The surface this nanobody covers is a patch of strands, bordered by a short helical stretch and a loop, on a TIGR03067 domain-containing protein from Thermodesulfobacteriota. It mixes small hydrophobic side chains with polar and charged ones.

Target sequence: MAAFMKPKRITLWAIMVFCLALMQMAADAAGAQPANFNVIAGKWARIDGNYTLRVEDVTSQGAANVHYFNPGEIHVAENQISTQEGRIKLFVKLQDKGYPGCTYNLLYYPGQDALAGVYYQAALGQTYNVVFVRK

Starting nanobody: QVQLVETGGGSVQAGDSLTLSCAASERISNFDYLGWYRQVPGKEREPVAALKVSNDRTNYADSVEGRFTISRDNAKNTMYLRMSSLKPEDTAVYYCAAFNFLRGVDLKDYWGQGTQVTVSS

Modelled complex:
Amino acid sequence: MAAFMKPKRITLWAIMVFCLALMQMAADAAGAQPANFNVIAGKWARIDGNYTLRVEDVTSQGAANVHYFNPGEIHVAENQISTQEGRIKLFVKLQDKGYPGCTYNLLYYPGQDALAGVYYQAALGQTYNVVFVRK
Amino acid sequence: QVQLVETGGGSVQAGDSLTLSCAASERISNFDYLGWYRQVPGKEREPVAALKVSNDRTNYADSVEGRFTISRDNAKNTMYLRMSSLKPEDTAVYYCAAFNFLRGVDLKDYWGQGTQVTVSS
């Protein structure tokens, strides 16, 4: 923060202008508030198959009740909603047989209303680009 | 610069069929995904149909499943939305879209300007 070195009368006016600029900078930082994670609540379908995500009970700290289906339910070992480079990110780790160590790392794209990113298929050691659209 | 141009919109009666076309300025096979969206005034634009270019797998919104079909023709650089059994609720501006993953992880989108579809009862 740069200090102002001004005469008394100009300093009072400059302090008021400086405080307004600081309030504007603080408002800009507060304007980068945590994303509203609840925008990704709902039902999501992967374009290339009968894979669905159901995202429920989303909290402001990024906890959620996440269910995954292909087409029967697959156990979700852990999930987290966070931000990455200004986008909402959904992490999902699967656990049931056939899925140990498989993960989704998805970003929310508001213009497309899509969750898109990478599926890691641990059994094959391969990654796939995937897109989920809202159902 | 990628350009997408919709054609084929218009006014029809409930129960009619209509096919929308979207011509691309690049090879349609260069995109990872293709899609159709629609927007009713005062509402958010919503997905209608999507297609994965590499294997032609498709997905549809619940409201249109069984009635709408997305497809493409690589030779014509064109994607299509065939709409059948149209309902007044299908009245909207329809947009075609294309998506690519840039650098393997970032999703980039391209949009048409929209074409009006009006379905009268």
């Amino acid at each position: 923060m740069a200090a102002f070195m001004k005469p008394k009368r100009i300093t009072l006016w400059a302090i008021m202008v400086f405080c307004l600029a600081l309030m504007q900078m603080a408002a800009d930082a507060a304007g980068a508030q945590p994303a509203n994670f609840n925008v990704i609540a709902g039902k999501w379908a992967r374009i290339d198959g009968n894979y669905t995500l159901r995202v429920e009970d989303v909290t402001s700290q990024g906890a959620a009740n996440v269910h995954y289906f292909n087409p029967g339910e697959i156990h979700v070992a852990e999930n987290q909603i966070s931000t990455q480079e200004g986008r909402i990110k959904l992490f999902v780790k699967l656990q049931d047989k056939g899925y140990p160590g498989c993960t989704y790392n998805l970003l929310y794209y508001p213009g497309q209303d899509a969750l898109a990113g990478v599926y890691y298929q641990a059994a094959l050691g391969q990654t796939y680009n995937v897109v989920f659209v809202r159902k | 610069q990628v350009q997408l141009v919709e054609t084929g919109g218009g006014s029809v009666q409930a129960g009619d069929s209509l096919t929308l076309s979207c011509a691309a300025s690049e090879r349609i096979s260069n995109f990872d995904y293709l899609g159709w969206y629609r927007q009713v005034p005062g509402k958010e634009r919503e997905p209608v149909a999507a297609l994965k270019v590499s294997n032609d797998r498709t997905n549809y919104a619940d409201s249109v499943e069984g009635r709408f079909t997305i497809s493409r023709d690589n030779a014509k650089n064109t994607m299509y939305l065939r709409m059948s059994s149209l309902k007044p609720e299908d009245t909207a501006v329809y947009y075609c879209a294309a998506f690519n993953f840039l650098r393997g992880v970032d999703l980039k989108d391209y949009w048409g300007q929209g074409t009006q579809v009006t379905v009268s009862s």

Numbering runs sequentially along each chain and follows no antibody scheme. All structures and binding effects come from computer modelling, not from measurement.

At the start, binder Tyr37, Phe99, Leu107, Asp109 and Trp111 gather around the target's helical Gln112. Binder Phe101, in CDR3, lies over target strand residues Ala116, Asn129 and Val131. At the target's loop, binder Tyr33 and Ala50 meet Ile47, while Lys52 and Arg57 of CDR2 meet Asp48. Each mutant is made from, and compared with, the best sequence so far, called the working design.

Q: What happens when the binder's CDR3 takes Gly104 to Tyr, Asp106 to Leu and Asp109 to Leu?

A: The modelled interaction gets much weaker. The nanobody adopts a different pose, with Tyr104 against target Val118 and Leu106 against target Tyr109 and Ala116. Binder Leu109 still touches target Gln112, but its hydrocarbon side chain cannot keep the aspartate's hydrogen bond. The new contacts apparently do not make up for what is disturbed.

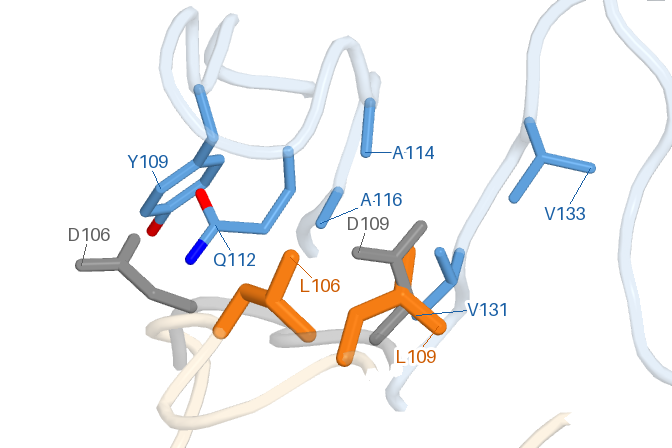
Asp106 to Leu and Asp109 to Leu are overlaid in the new pose near target Tyr109 and Gln112, with old side chains gray, new ones orange and target residues blue. These views use one predicted model apiece and draw its polar contacts as dashes; some don't hold up in repeat predictions, and the text doesn't count them.

Q: How does the binder respond to Phe101 to Leu with Leu107 to Phe?

A: Predicted binding is about the same, and neither mutation is kept. The smaller Leu101 only grazes the target's strands, while the larger Phe107 reaches target Ala114, Ala116 and Val131 but loses the backbone hydrogen bond to target Tyr109. The salt bridge from Lys52 to target Asp48 also goes. Gains and losses may roughly cancel.

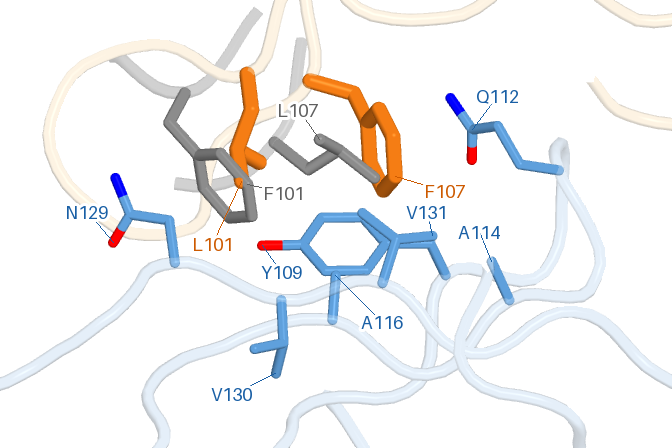
Phe101 to Leu and Leu107 to Phe appear with target Tyr109, Ala116 and Val131.

Q: What about Lys52 to Arg, Thr58 to Ala and Phe101 to Leu?

A: This mutant is predicted to bind worse. Arg52 keeps the positive charge, yet rests on target Ile47 instead of pairing with Asp48. Position 58 had little contact to lose. Leu101 retains target Asn129 but gives up Ala116 and Val131, and this time no larger residue at 107 fills in, which may explain the decline.

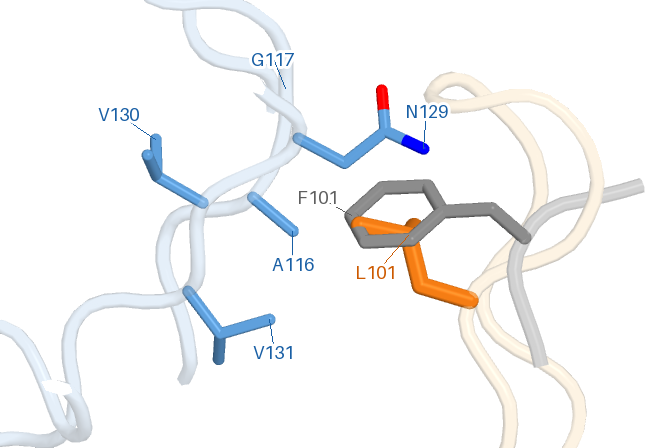
Phe101 to Leu is shown beside target Ala116, Asn129 and Val131.

Q: What follows from Phe99 to Gly, Asp106 to Thr and Leu107 to Phe?

A: The modelled interaction weakens. Glycine has no side chain to replace the ring that lay against target Gln112, a plausible cost. Thr106 stays as marginal as the aspartate was, and Phe107 again lacks the backbone hydrogen bond to target Tyr109.

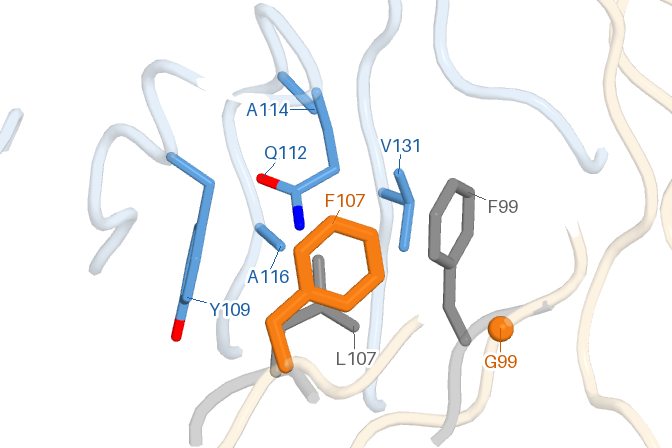
Phe99 to Gly and Leu107 to Phe are drawn with target Tyr109 and Gln112.

Q: How do Asn55 to Leu and Phe99 to Asp fare together?

A: Predicted binding is far worse. The mutant cannot be placed reliably on the target, so there are no new contacts to interpret. Asn55 only brushed target Asp48, whereas Phe99 pressed against target Gln112. Putting a charge in that ring's place may be costly, since charged groups resist losing their water.

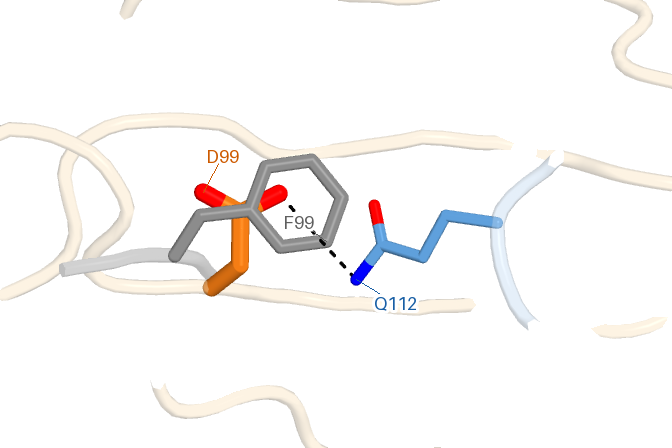
Phe99 to Asp is shown with target Gln112.

Q: What is the effect of Phe99 to Leu with Asp109 to Ser?

A: The modelled interaction gets much stronger, and this mutant becomes the working design. Leu99 still lies against target Gln112, Ser109 preserves the hydrogen bond to it, and Phe101 adds contact with target Val130. Such similar contacts hardly explain so large a gain. Perhaps leucine fits more easily, or a neutral hydroxyl is cheaper to bury than a carboxylate, but neither mutation is tested alone.

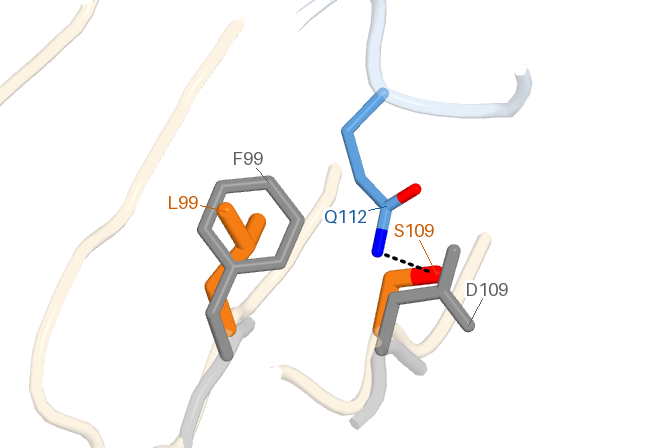
Phe99 to Leu and Asp109 to Ser appear beside target Gln112.

Q: Where do Lys52 to His, Arg57 to Leu and Asp106 to Phe lead?

A: The modelled interaction is essentially unchanged, so the working design stays. His52 and Leu57 both touch target Asp48, though the salt bridge is gone, and Phe106 scarcely reaches target Tyr109. This suggests that the acidic loop does not strictly need a positive partner.

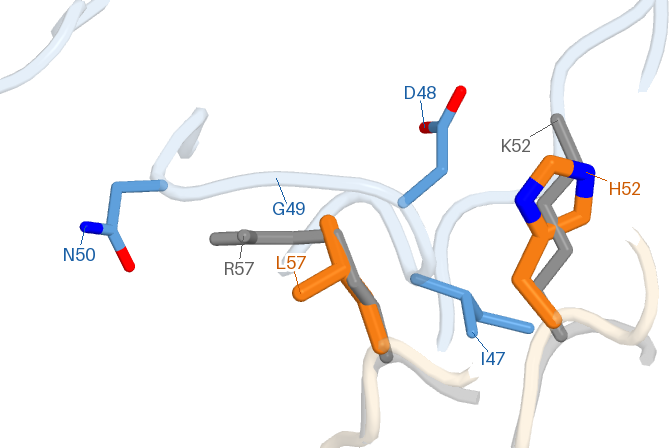
Lys52 to His and Arg57 to Leu face the target loop from Ile47 to Asn50.

Q: What comes of Asn59 to Gly with Leu107 to Met?

A: The nanobody is predicted to bind much worse. Gly59 largely loses the asparagine's contact with target Ile47. Met107 touches the same residues as leucine but lacks the backbone hydrogen bond to target Tyr109, and Trp111 leaves target Gln112. Glycine may also loosen CDR2.

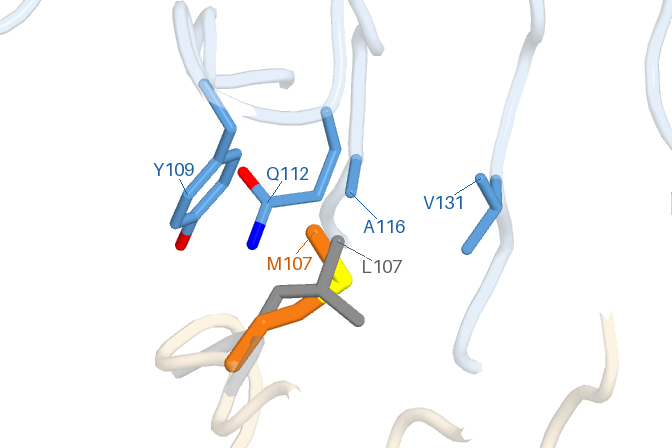
Leu107 to Met is shown among target Tyr109, Gln112, Ala116 and Val131.

Q: And if Lys52 to Arg is paired with Leu107 to Phe?

A: A much weaker modelled interaction results. Arg52 touches target Asp48 without forming a salt bridge. Phe107 gains target Val131 but loses its backbone hydrogen bond, while Phe101 comes away from target Ala116 and Val130. The two rings may compete for the same patch.

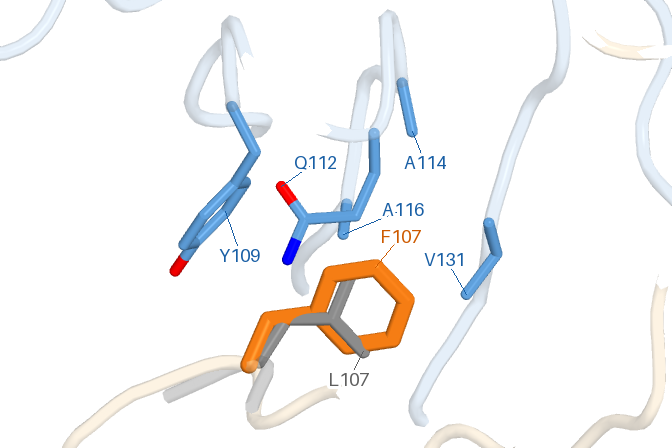
Leu107 to Phe is drawn with target Tyr109, Gln112, Ala116 and Val131.

Q: What do Tyr33 to Phe, Lys52 to Ile and Arg57 to Gly do?

A: They make predicted binding far worse. Phe33, in CDR1, keeps the tyrosine's contacts with target Ile47 and Val131. Ile52 cannot form a salt bridge with target Asp48, and Gly57 no longer reaches that residue. A poorer hold on the loop is a likely contributor.

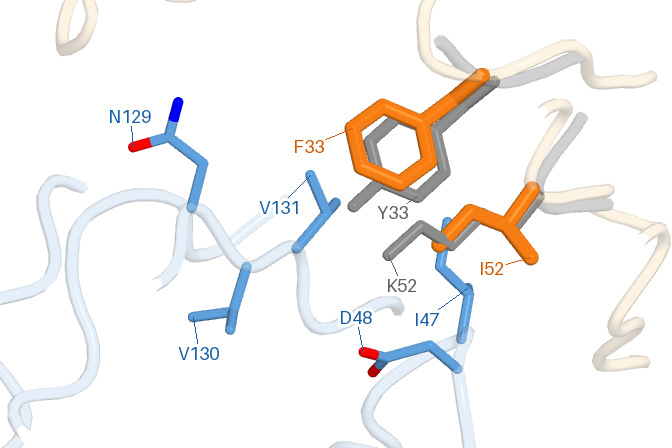
Tyr33 to Phe and Lys52 to Ile appear with target Ile47, Asp48 and Val131.

Q: How does Lys52 to Ile perform alongside Arg57 to Tyr?

A: The modelled interaction again gets much weaker. Ile52 touches target Ile47 and Asp48, and Tyr57 covers target Asp48 and Gly49, so contact with the loop is not lacking. The salt bridge disappears, but the His52 mutant tolerated that. Branched, nonpolar isoleucine may be a poor neighbour for the target's carboxylate.

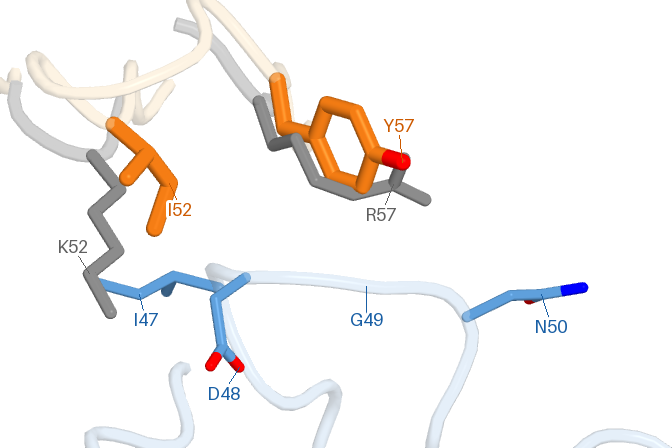
Lys52 to Ile and Arg57 to Tyr are shown by target Ile47, Asp48 and Gly49.

Q: What happens with Arg57 to Asp and Ser109 to His?

A: This mutant is predicted to bind far worse. Asp57 gains a hydrogen bond to the backbone of target Gly49, but sets a negative charge beside target Asp48, where repulsion is likely. His109 keeps the hydrogen bond to target Gln112, yet Trp111 loses contact there, possibly crowded by the larger side chain.

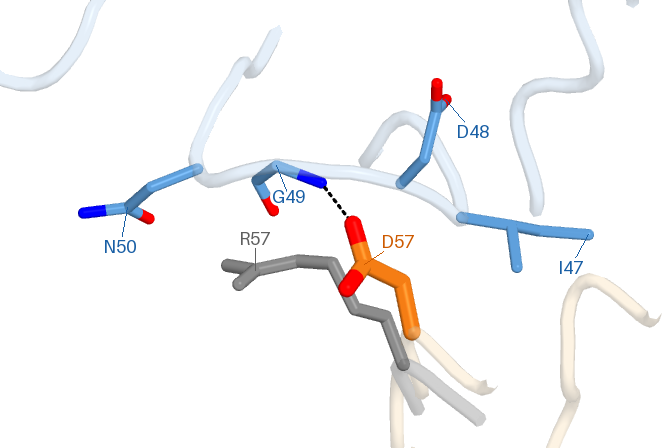
Arg57 to Asp is drawn beside target Asp48, Gly49 and Asn50.

Q: What is the result of Leu99 to Gly with Gly104 to Ser?

A: The modelled interaction weakens sharply. Removing the side chain at 99 again removes its contact with target Gln112, and Ser104 lacks glycine's backbone hydrogen bond to target Asn129. Phe101 shifts from the target's strands toward Gln112, suggesting that Leu99 also helps hold CDR3 in shape.

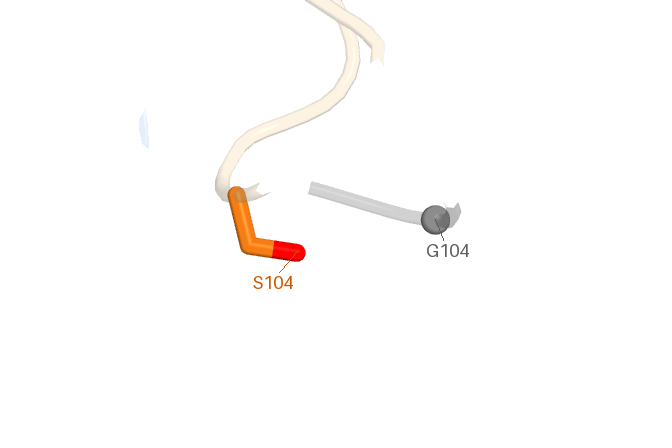
Gly104 to Ser is overlaid in the new pose, with no target residue near enough to draw.

Q: How about Arg57 to Phe, Phe101 to Met and Gly104 to Pro?

A: The mutant is predicted to bind better and becomes the working design. Phe57 extends along target Asp48, Gly49 and Asn50, and Leu107 adds a backbone hydrogen bond to target Gln112. Met101 keeps only target Ala116 and Asn129, Pro104 makes no lasting contact, and Lys52 loses its salt bridge while gaining target Ile47. Broader loop coverage and a CDR3 stiffened by proline may outweigh the losses, though their shares cannot be separated.

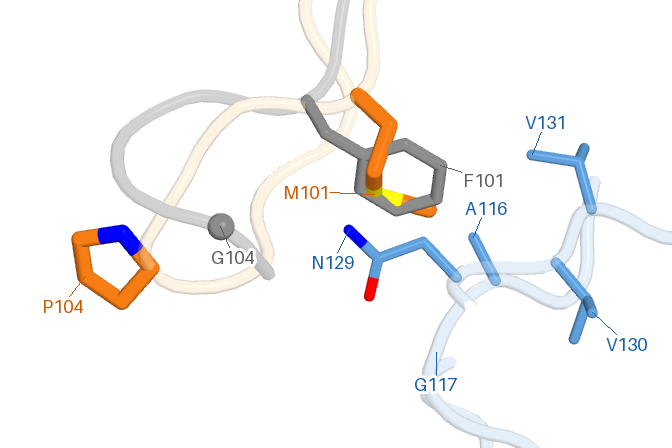
Phe101 to Met and Gly104 to Pro appear with target Ala116, Gly117 and Asn129.

Q: What changes with Tyr33 to Phe, Lys52 to Ile and Met101 to Leu?

A: Predicted binding becomes much worse. Phe33 and Ile52 keep their predecessors' contacts, but Leu101 loses target Ala116, and CDR2 slips from target Ala45, Asn50 and Val133. With no salt bridge at 52 to lose here, any cost of isoleucine presumably lies in its shape or lack of polarity.

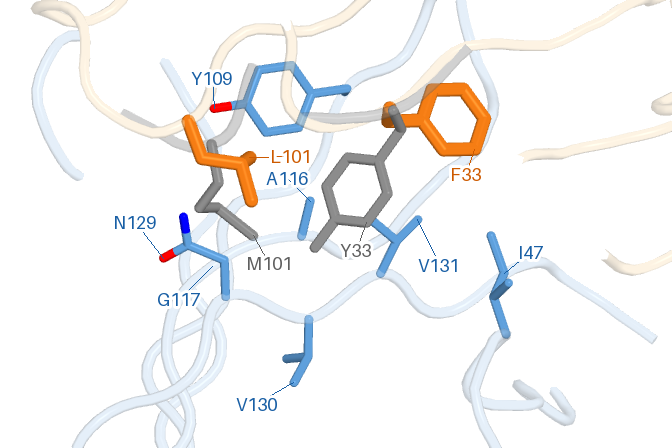
Tyr33 to Phe and Met101 to Leu are overlaid in the new pose near target Ile47, Ala116 and Val131.

Q: What do Tyr33 to Met, Phe57 to His and Ser109 to Tyr bring?

A: They weaken the modelled interaction. His57 covers the loop and hydrogen bonds to the backbone of target Gly49. However, Met33 loses target Val131, and the binder's new Tyr109 lacks serine's hydrogen bond to target Gln112, against which Tyr37 also stops packing. These losses seem to outweigh the gain.

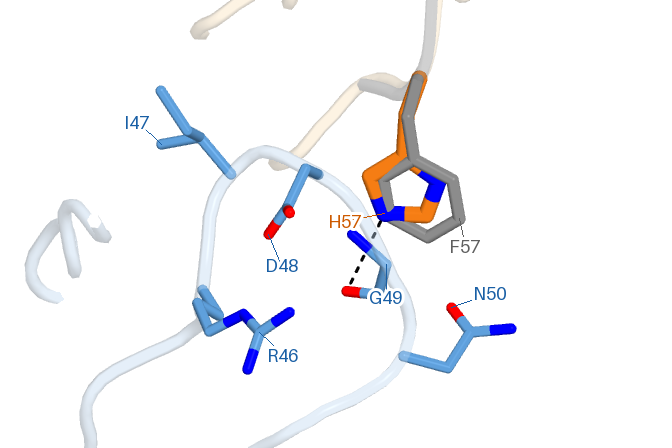
Phe57 to His is shown along the target stretch from Arg46 to Asn50.

Q: How does Asn59 to His with Ser109 to Phe turn out?

A: It is predicted to bind much worse. His59 trades target Ala45 for Ile47, Val133 and Lys135, while binder Ala50 and Lys52 each lose some contact. Phe109 touches target Gln112 but cannot hydrogen bond to it through its side chain. Either larger residue could be upsetting the fit.

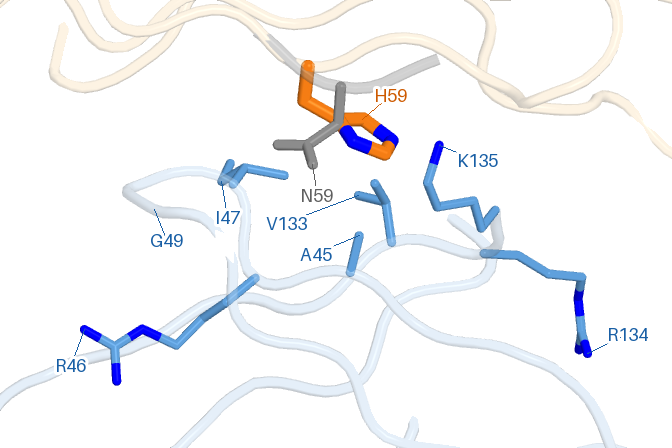
Asn59 to His is drawn with target Ala45, Ile47, Val133 and Lys135.

The best design overall carries Arg57 to Phe, Phe99 to Leu, Phe101 to Met, Gly104 to Pro and Asp109 to Ser. It is predicted to bind far better than the starting nanobody, with a confidently modelled interface.

Final sequence: QVQLVETGGGSVQAGDSLTLSCAASERISNFDYLGWYRQVPGKEREPVAALKVSNDFTNYADSVEGRFTISRDNAKNTMYLRMSSLKPEDTAVYYCAALNMLRPVDLKSYWGQGTQVTVSS

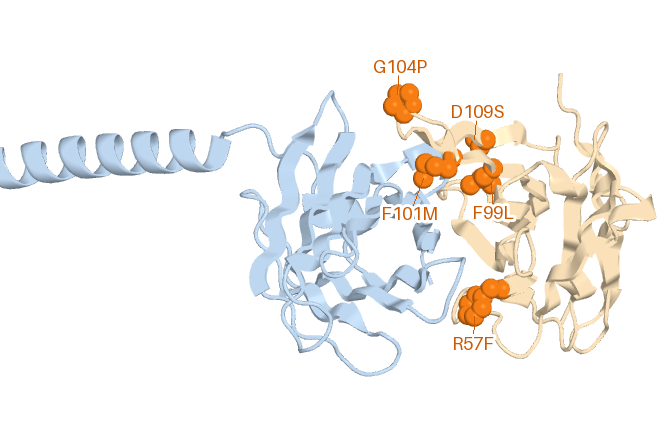
The final complex shows the target in pale blue and the binder in pale orange, with mutated side chains as orange spheres.

The predictions favor a binder that closely surrounds target Gln112 using Tyr37, Leu107, Trp111, a hydrophobic side chain such as leucine at 99, and a small hydrogen-bonding one such as serine at 109. Leucine at 107 also preserves a backbone hydrogen bond to target Tyr109 that phenylalanine and methionine lose. Over the strands, methionine or phenylalanine serves at 101, and proline is accommodated at 104.

At the target's loop, they favor Tyr33 against target Ile47, lysine or histidine at 52 beside target Asp48, and phenylalanine at 57, with no strict need for a salt bridge. Framework Asp62 and Glu65 pair with target Lys135 in both the starting and final models, though neither is tested by mutation.

Choices to avoid, because they accompany weaker predicted binding, are glycine or aspartate at 99, bulky residues at 109, isoleucine or arginine at 52, aspartate at 57, and glycine at 57 or 59. Every mutant combines mutations, so these preferences for individual positions remain inferences.